The target is a PAAR domain-containing protein from Gammaproteobacteria, possibly a single domain of it, and the binder is a 125-residue nanobody. Every structure here is computed, and every effect on binding is a prediction about a modelled interface, not a measurement.

Target sequence: MPALTCLGDATTHGGKVISATSTMYVEGVQVALVGDSVSCPLHGSNHIQQGDPTVFDNGVQVVVHDCVCECGCKVISFRNEMVD

Starting nanobody: QVQLVESGGGSVQAGGSLRLSCAASGRTDSIYFMAWFRQAPGKERENVAVIRWSGGRTYYAESVKGRFTISRDNAKNTVYLQMNSLKPEDTAVYYCAADTSYSNSPIFAEEYGYWGQGTQVTVSS

Co-folded model of the target and the binder:
């Protein structure tokens, strides 16, 4: 399972996830949903377009590593929900 | 508090391989991420690869995906960078870095508090 995307995670264009609106938390950090915002030094603030097709929070897909944003960048996530 | 020592750099012809090592000492139980960065002459330092210390999750810069592998040996507190199919564009000083703050953005150099001295990698055509 890919890592869950959380508030503050980086993007491939040098931005960060700047909003997270889910009811889910990983290690105390809120998980992002499709439609949450990212900053982007190249393209300005925009939104995450892609989520995991199998994981939903109140009907909205949860964002995971490598999901694409409107500007073409991808989120970079390291947090797992899985227990070691 | 954390000391990092890189080794394994050198010269190789294009298409060759090298394996870099980064030995960590000191308060290594506080490390959350280890990473490799590189800096070519006249260029800015760039992330090459990141490994999460717990669980082993990895990230690679697009330019090295499929060619480089970051790994670790917990018993030795050592991180490796296996570099295959080397290109002249890979010529740079390679730096090991450690993060003890549990950064949300461990691909950025400014998030790392501890750095090695660097090891030169030169790839000739």
């Amino acid at each position: 399972m890919p890592a869950l995307t959380c508030l503050g995670d980086a993007t491939t264009h040098g931005g960060k996830v700047i909003s997270a609106t889910s009811t889910m938390y990983v290690e105390g950090v809120q998980v992002a949903l499709v439609g949450d915002s990212v900053s982007c030094p190249l393209h300005g603030s925009n939104h995450i377009q892609q989520g995991d097709p199998t994981v939903f929070d109140n009907g909205v897909q949860v964002v995971v590593h490598d999901c694409v944003c409107e500007c073409g960048c991808k989120v970079i996530s390291f947090r797992n929900e899985m227990v070691d | 508090q954390v000391q990092l020592v890189e080794s394994g750099g050198g010269s190789v012809q294009a298409g060759g391989s090298l394996r870099l090592s980064c030995a960590a000492s000191g308060r290594t139980d506080s490390i959350y991420f280890m990473a490799w960065f590189r800096q070519a002459p006249g260029k800015e330092r760039e992330n090459v690869a990141v490994i999460r210390w717990s669980g082993g999750r990895t990230y690679y810069a697009e330019s090295v995906k499929g060619r480089f592998t970051i790994s670790r040996d917990n018993a030795k507190n050592t991180v490796y960078l296996q570099m295959n199919s080397l290109k002249p564009e890979d010529t740079a000083v390679y730096y090991c870095a450690a993060d003890t703050s549990y950064s949300n953005s461990p691909i950025f150099a400014e998030e790392y508090g501890y750095w090695g001295q660097g090891t030169q990698v030169t790839v000739s055509s």

Numbering runs sequentially along each chain, not by an antibody scheme. The starting design gathers around the target's loop residue F78, which meets nanobody F33 in CDR1, V50, R57 and Y59 in CDR2, and P106 in CDR3. CDR2 adds polar links: R52 forms a salt bridge with target E27 and hydrogen-bonds to the F78 backbone, while S54 and R57 hydrogen-bond to target D84 and N80.

In CDR3, Y102 and N104 engage target E27, R79 and the L7–G8 stretch, and residues 105, 107 and 108 reach the target's strands at G8, A10 and G14. Each mutant is compared with the parent, the best design at that point.

## Mutant 1: S105T

S105T, in CDR3, ranks worse than the parent. The parent's serine hydrogen-bonds to the backbone of target G8, whereas the mutant cannot be placed reliably on the target. Threonine keeps a hydroxyl but adds a methyl branch, which may be hard to fit so close to the target's strand.

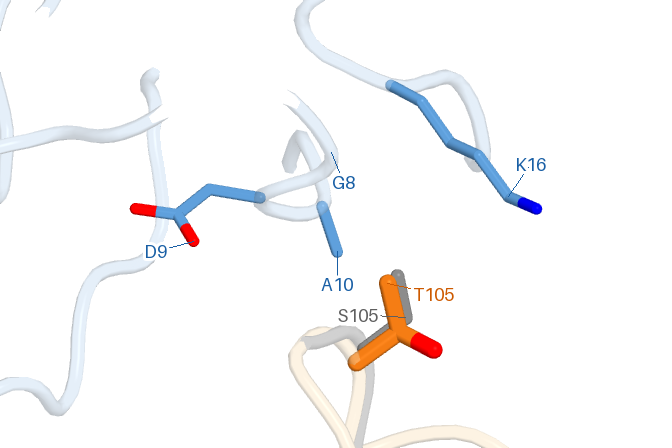
S105T beside target G8, D9, A10 and K16, with the old side chain in gray, the new one in orange and target residues in blue. Only one of the repeated predictions is pictured each time, with dashes for its possible hydrogen bonds; the description keeps to bonds found in a majority of the models.

## Mutant 2: F33T/Y59F

Combining F33T in CDR1 with Y59F in CDR2 gives a worse rank. In the parent both rings lie against target F78, and Y59 also meets I76. The mutant has no dependable binding mode. Losing the ring at 33 is the larger chemical change, but its effect cannot be separated from losing the hydroxyl at 59.

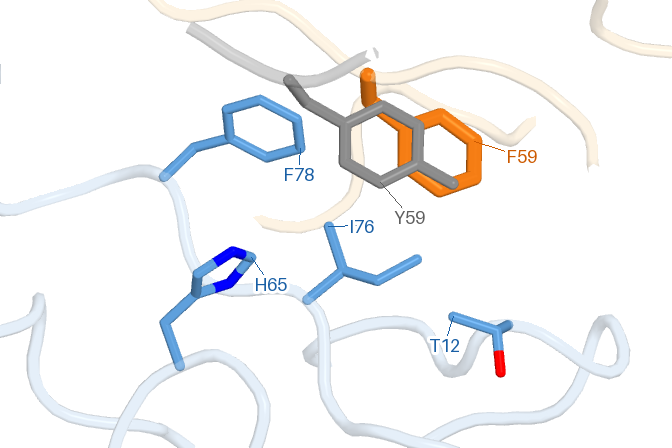
Y59F with target T12, H65, I76 and F78.

## Mutant 3: Y59E/S105V

Y59E/S105V also ranks worse, and its position on the target is uncertain. Glutamate brings a charge to the CDR2 site that covered hydrophobic target I76 and F78. Valine removes the CDR3 hydroxyl near target G8 and adds a branch. Either could be responsible.

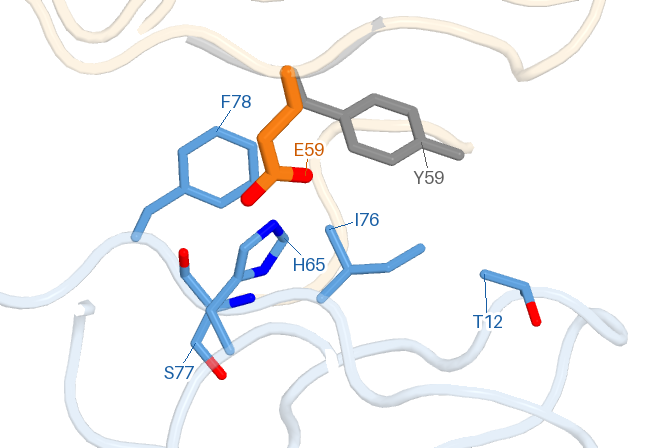
Y59E laid onto the earlier design's pose, with target T12, H65, I76, S77 and F78.

## Mutant 4: R57F/S105G

With R57F in CDR2 and S105G in CDR3, the design ranks worse, and no trustworthy complex emerges. The parent's R57 rests against target A3 and F78 and hydrogen-bonds to N80, a bond that a phenylalanine side chain cannot make. Glycine at 105 gives up the serine's link to target G8 and may loosen the loop. The two effects are not separated here.

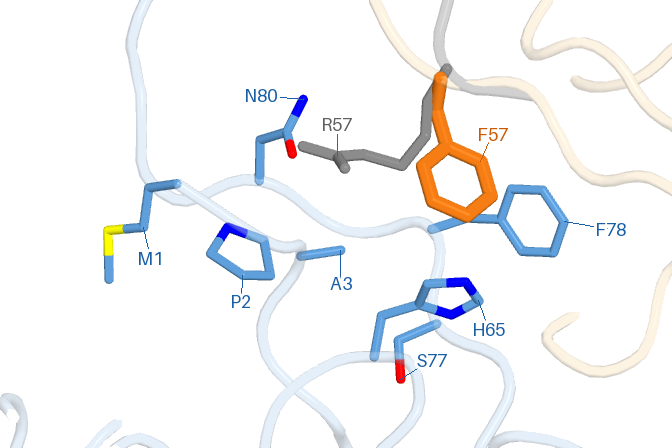
R57F laid onto the earlier design's pose, with target M1, P2, A3, H65, S77, F78 and N80.

## Mutant 5: I107L

The CDR3 mutation I107L ranks worse. Isoleucine fits against target A10 and I76, while the leucine mutant finds no convincing placement. The two residues match in size and are both hydrophobic, so shape is the likely issue: leucine branches one carbon farther from the backbone.

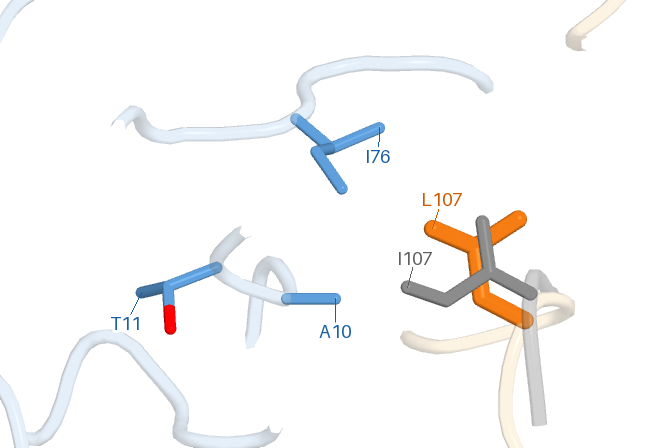
I107L with target A10, T11 and I76.

## Mutant 6: Y59G

Y59G lands at a worse rank than the parent. It removes the whole CDR2 side chain that covered target I76 and F78, and the docking becomes unreliable. As a lone mutation it shows that Y59 matters to the prediction, probably by burying that hydrophobic patch, though glycine may also make CDR2 more flexible.

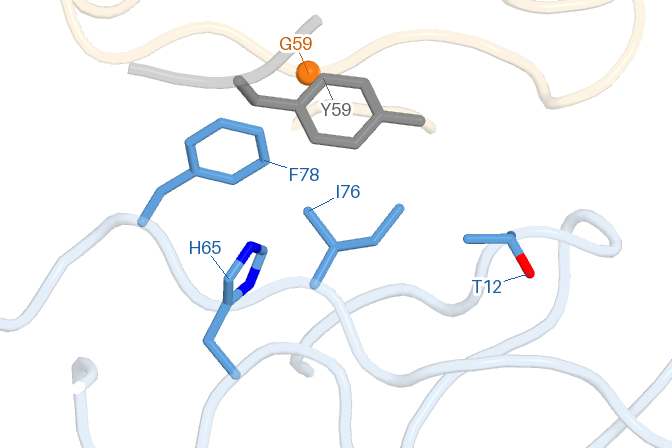
Y59G with target T12, H65, I76 and F78.

## Mutant 7: G55L/S105A

G55L/S105A ranks about level with the parent. In CDR2, position 55 trades a faint contact with target D84 for an equally faint one with N80. In CDR3, A105 loses the hydrogen bond to the target G8 backbone and sits against A10 instead. Unless the two mutations offset each other, this suggests that small size matters more at 105 than the hydroxyl. The parent is kept.

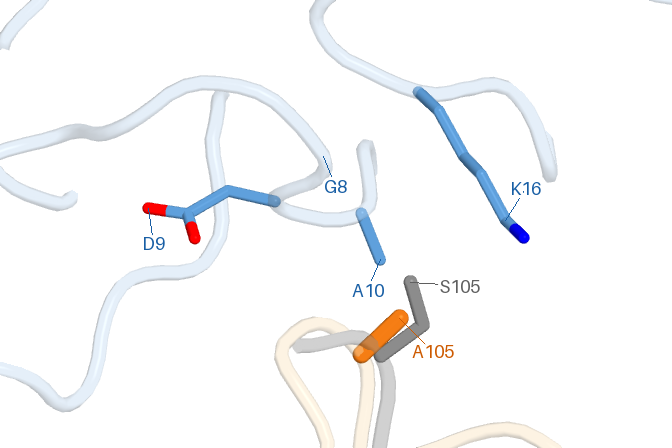
S105A with target G8, D9, A10 and K16.

## Mutant 8: S54R

S54R leaves the rank essentially unchanged. The CDR2 serine hydrogen-bonds to D84, the last residue of the target chain. Arginine could in principle pair with that acid, but it only grazes target V83. The original bond appears to contribute little, and the mutation is not carried forward.

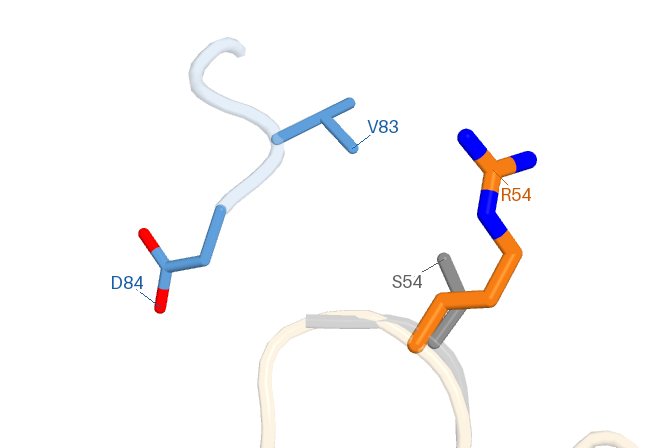
S54R with target V83 and D84.

## Mutant 9: I107V/G113A

The CDR3 pair I107V/G113A ranks better and becomes the parent. V107 keeps the contact with target I76 but gives up the one with A10. Position 113 has no lasting contact with the target before or after, so the contacts do not explain the gain.

Valine retains isoleucine's branch next to the backbone, which leucine lacked, and alanine may stiffen the base of the loop. Neither mutation can take the credit alone.

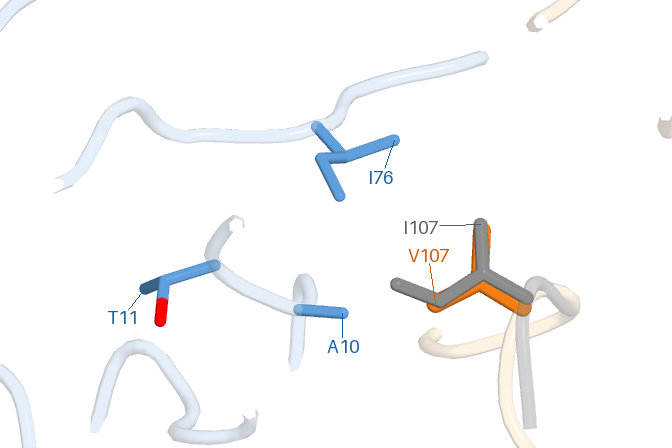
I107V with target A10, T11 and I76.

## Mutant 10: F33I/E111A

F33I/E111A ranks far worse than the new parent, with no well-defined complex. F33I replaces the CDR1 ring against target F78 with a smaller aliphatic group. E111A removes a CDR3 acid that only brushes target K16. Both mutants that lose F33 fare poorly, which hints that the ring is needed, but each carries a second mutation.

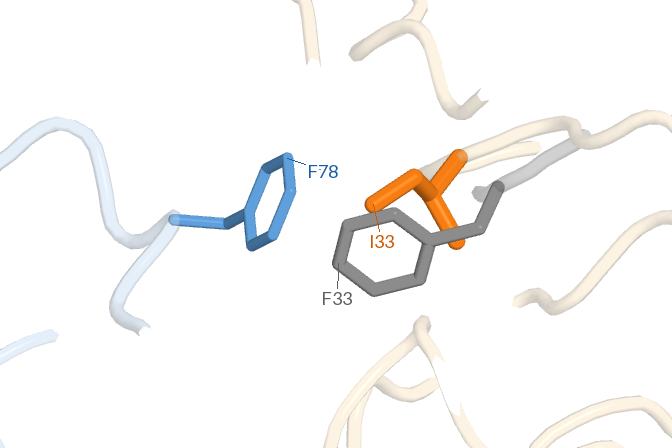
F33I with target F78.

## Mutant 11: Y102H

A far worse rank follows from Y102H in CDR3. Tyrosine hydrogen-bonds to target E27 and lays its ring against E27 and R79, whereas the histidine mutant does not settle on the target. Histidine is aromatic and can hydrogen-bond too, but it probably lacks the reach to do both jobs.

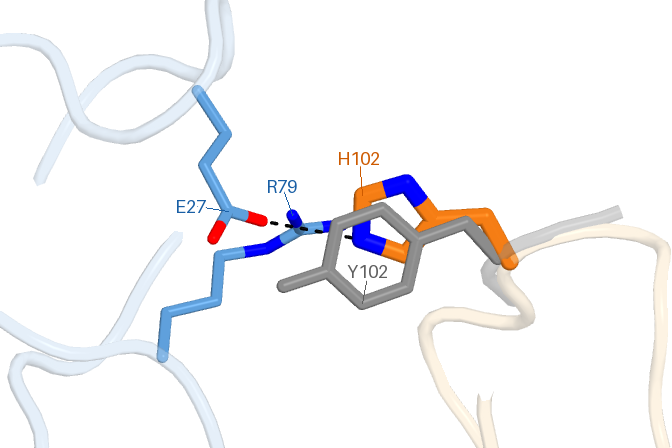
Y102H with target E27 and R79.

## Mutant 12: S105V

S105V, this time on its own, ranks far worse. The serine's bond to the target G8 backbone is no longer possible, and the binding mode is unresolved. Alanine also lacks a hydroxyl and was tolerated alongside G55L, while threonine has one and ranked worse. The likeliest problem is therefore the branch that valine and threonine share.

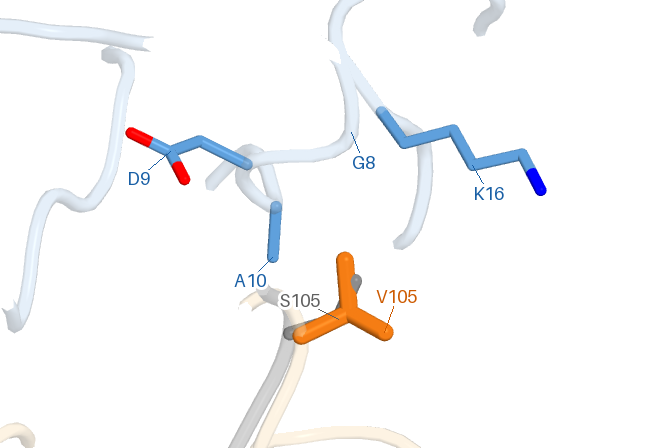
S105V with target G8, D9, A10 and K16.

## Mutant 13: N104D

The design ranks far worse with N104D and loses any reliable placement. This CDR3 asparagine lies against target G8 and hydrogen-bonds to both the L7 backbone and R79. Aspartate might seem a good partner for arginine, but it cannot donate a hydrogen bond as the amide does. It may also leave a charge facing the target backbone, close to the acidic D9.

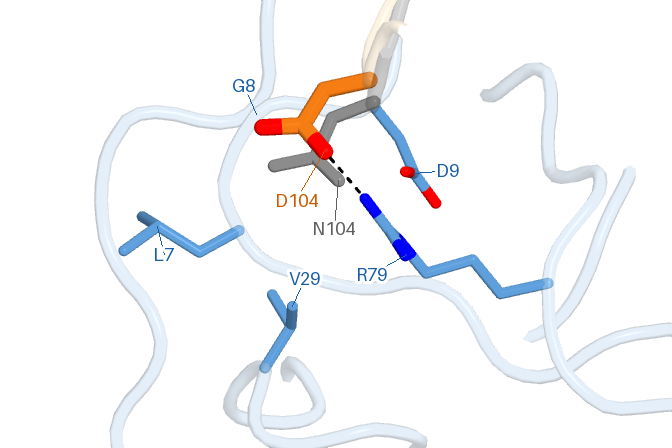
N104D with target L7, G8, D9, V29 and R79.

## Mutant 14: F108Y

F108Y, in CDR3, ranks far better and is carried forward. The ring still lies against target A10, G14 and K16, and the tyrosine now hydrogen-bonds to the backbone at T11, G14 and G15. The added hydroxyl appears to anchor the ring among exposed backbone groups without sacrificing its nonpolar contacts.

Other nanobody residues adjust. E111 forms a salt bridge with target K16, the Y102 backbone hydrogen-bonds to R79, and S105 exchanges its G8 bond for contact with A10. These shifts may share in the gain.

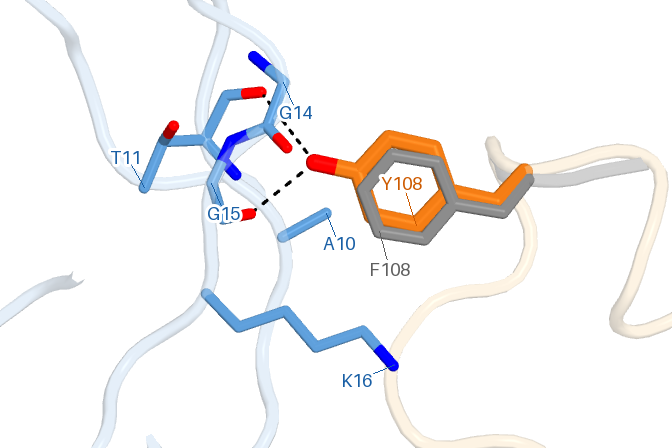
F108Y with target A10, T11, G14, G15 and K16.

## Mutant 15: Y102W/S105T

Against this parent, the CDR3 pair Y102W/S105T ranks far worse. W102 still meets target R79, but it loses the backbone bond to that residue and all of tyrosine's contact with E27. T105 touches target D9 as well as A10, and the salt bridge from E111 to target K16 disappears. The loss of E27 is a plausible cause, but S105T already ranked worse alone, so the blame may be shared.

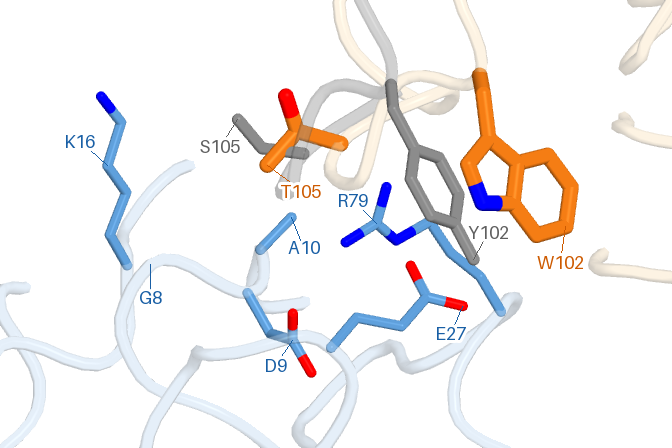
Y102W/S105T with target G8, D9, A10, K16, E27 and R79.

## Mutant 16: V50M

V50M, in CDR2, drops to a far worse rank. Methionine contacts target F78 just as valine does, so the local contacts offer no clear explanation. Elsewhere, E111 loses its salt bridge with target K16. The longer side chain may crowd the space around F78 and shift the nanobody.

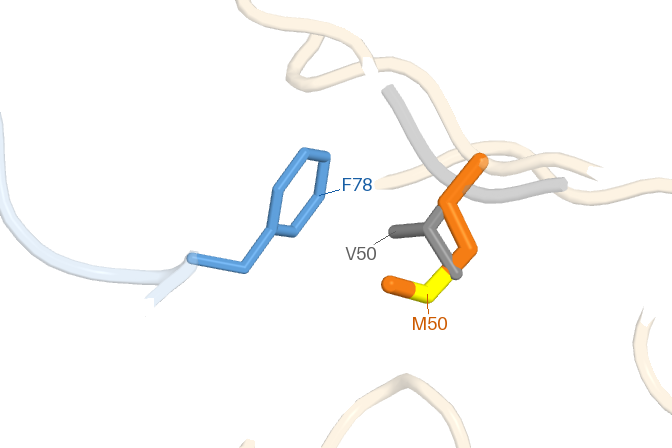
V50M with target F78.

## Mutant 17: Y108F/A109E

Y108F/A109E, both in CDR3, ranks far worse. F108 keeps the ring contacts with target A10, G14 and K16 but loses the backbone bonds to T11, G14 and G15. The E111 salt bridge with target K16 goes too, and S105 returns from A10 to its G8 bond. Position 109 makes no consistent target contact as either residue. This largely reverses the changes seen with F108Y, pointing to the lost hydroxyl, though a cost from A109E cannot be excluded.

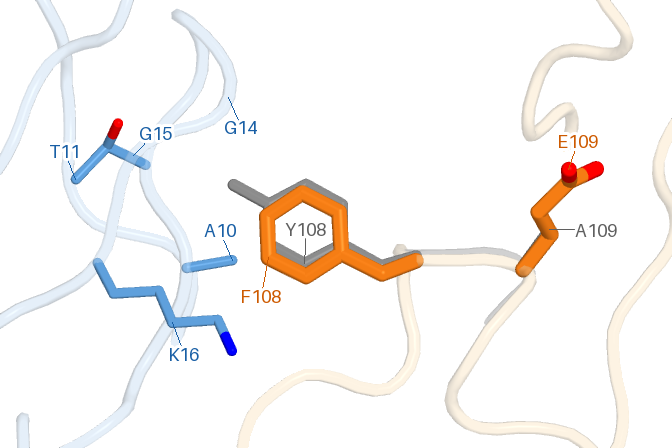
Y108F/A109E with target A10, T11, G14, G15 and K16.

## The best design

The best design is mutant 14, which carries I107V/F108Y/G113A relative to the start. It ranks far better than the starting nanobody, and its predicted interface is of moderate confidence.

Final nanobody: QVQLVESGGGSVQAGGSLRLSCAASGRTDSIYFMAWFRQAPGKERENVAVIRWSGGRTYYAESVKGRFTISRDNAKNTVYLQMNSLKPEDTAVYYCAADTSYSNSPVYAEEYAYWGQGTQVTVSS

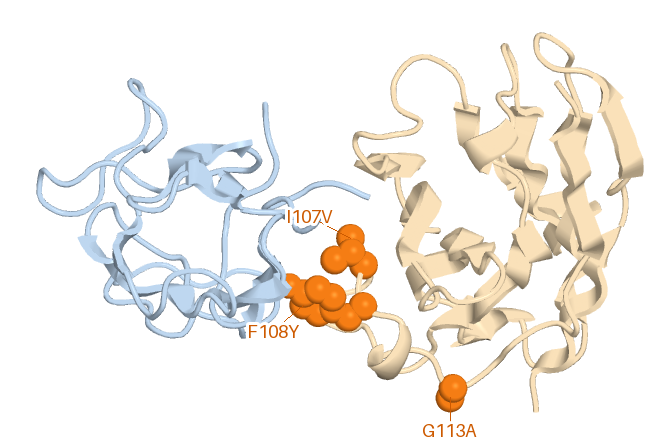
The whole final complex, with the target in pale blue, the nanobody in pale orange and the side chains that differ from the start as orange spheres.

## What this target wants

The predictions favor a close hydrophobic fit around target F78 and I76, supplied by nanobody F33, V50, Y59, P106, V107 and the long side chain of R57. They favor a compact residue at 50 and keeping the ring at 59. The case for a ring at 33 rests only on double mutants. At 107 they favor isoleucine or valine over leucine, although valine's gain came together with G113A.

The polar contacts appear to need exact length and chemistry. The predictions favor tyrosine at 102 to span target E27 and R79, and a neutral amide at 104 to link the L7 backbone with R79. R52, paired with target E27, is never varied, and R57, bonded to N80 and the M1 backbone, is never varied alone. Positions 54 and 55 look comparatively tolerant.

Along the target's strands, the clearest preference is tyrosine at 108, with its ring against A10, G14 and K16, its hydrogen bonds to the backbone at T11, G14 and G15, and E111 paired with K16 nearby. Position 105 is best kept small and unbranched, as serine or perhaps alanine. The predictions disfavor threonine or valine at 105, aspartate at 104, histidine and probably tryptophan at 102, methionine at 50 and glycine at 59.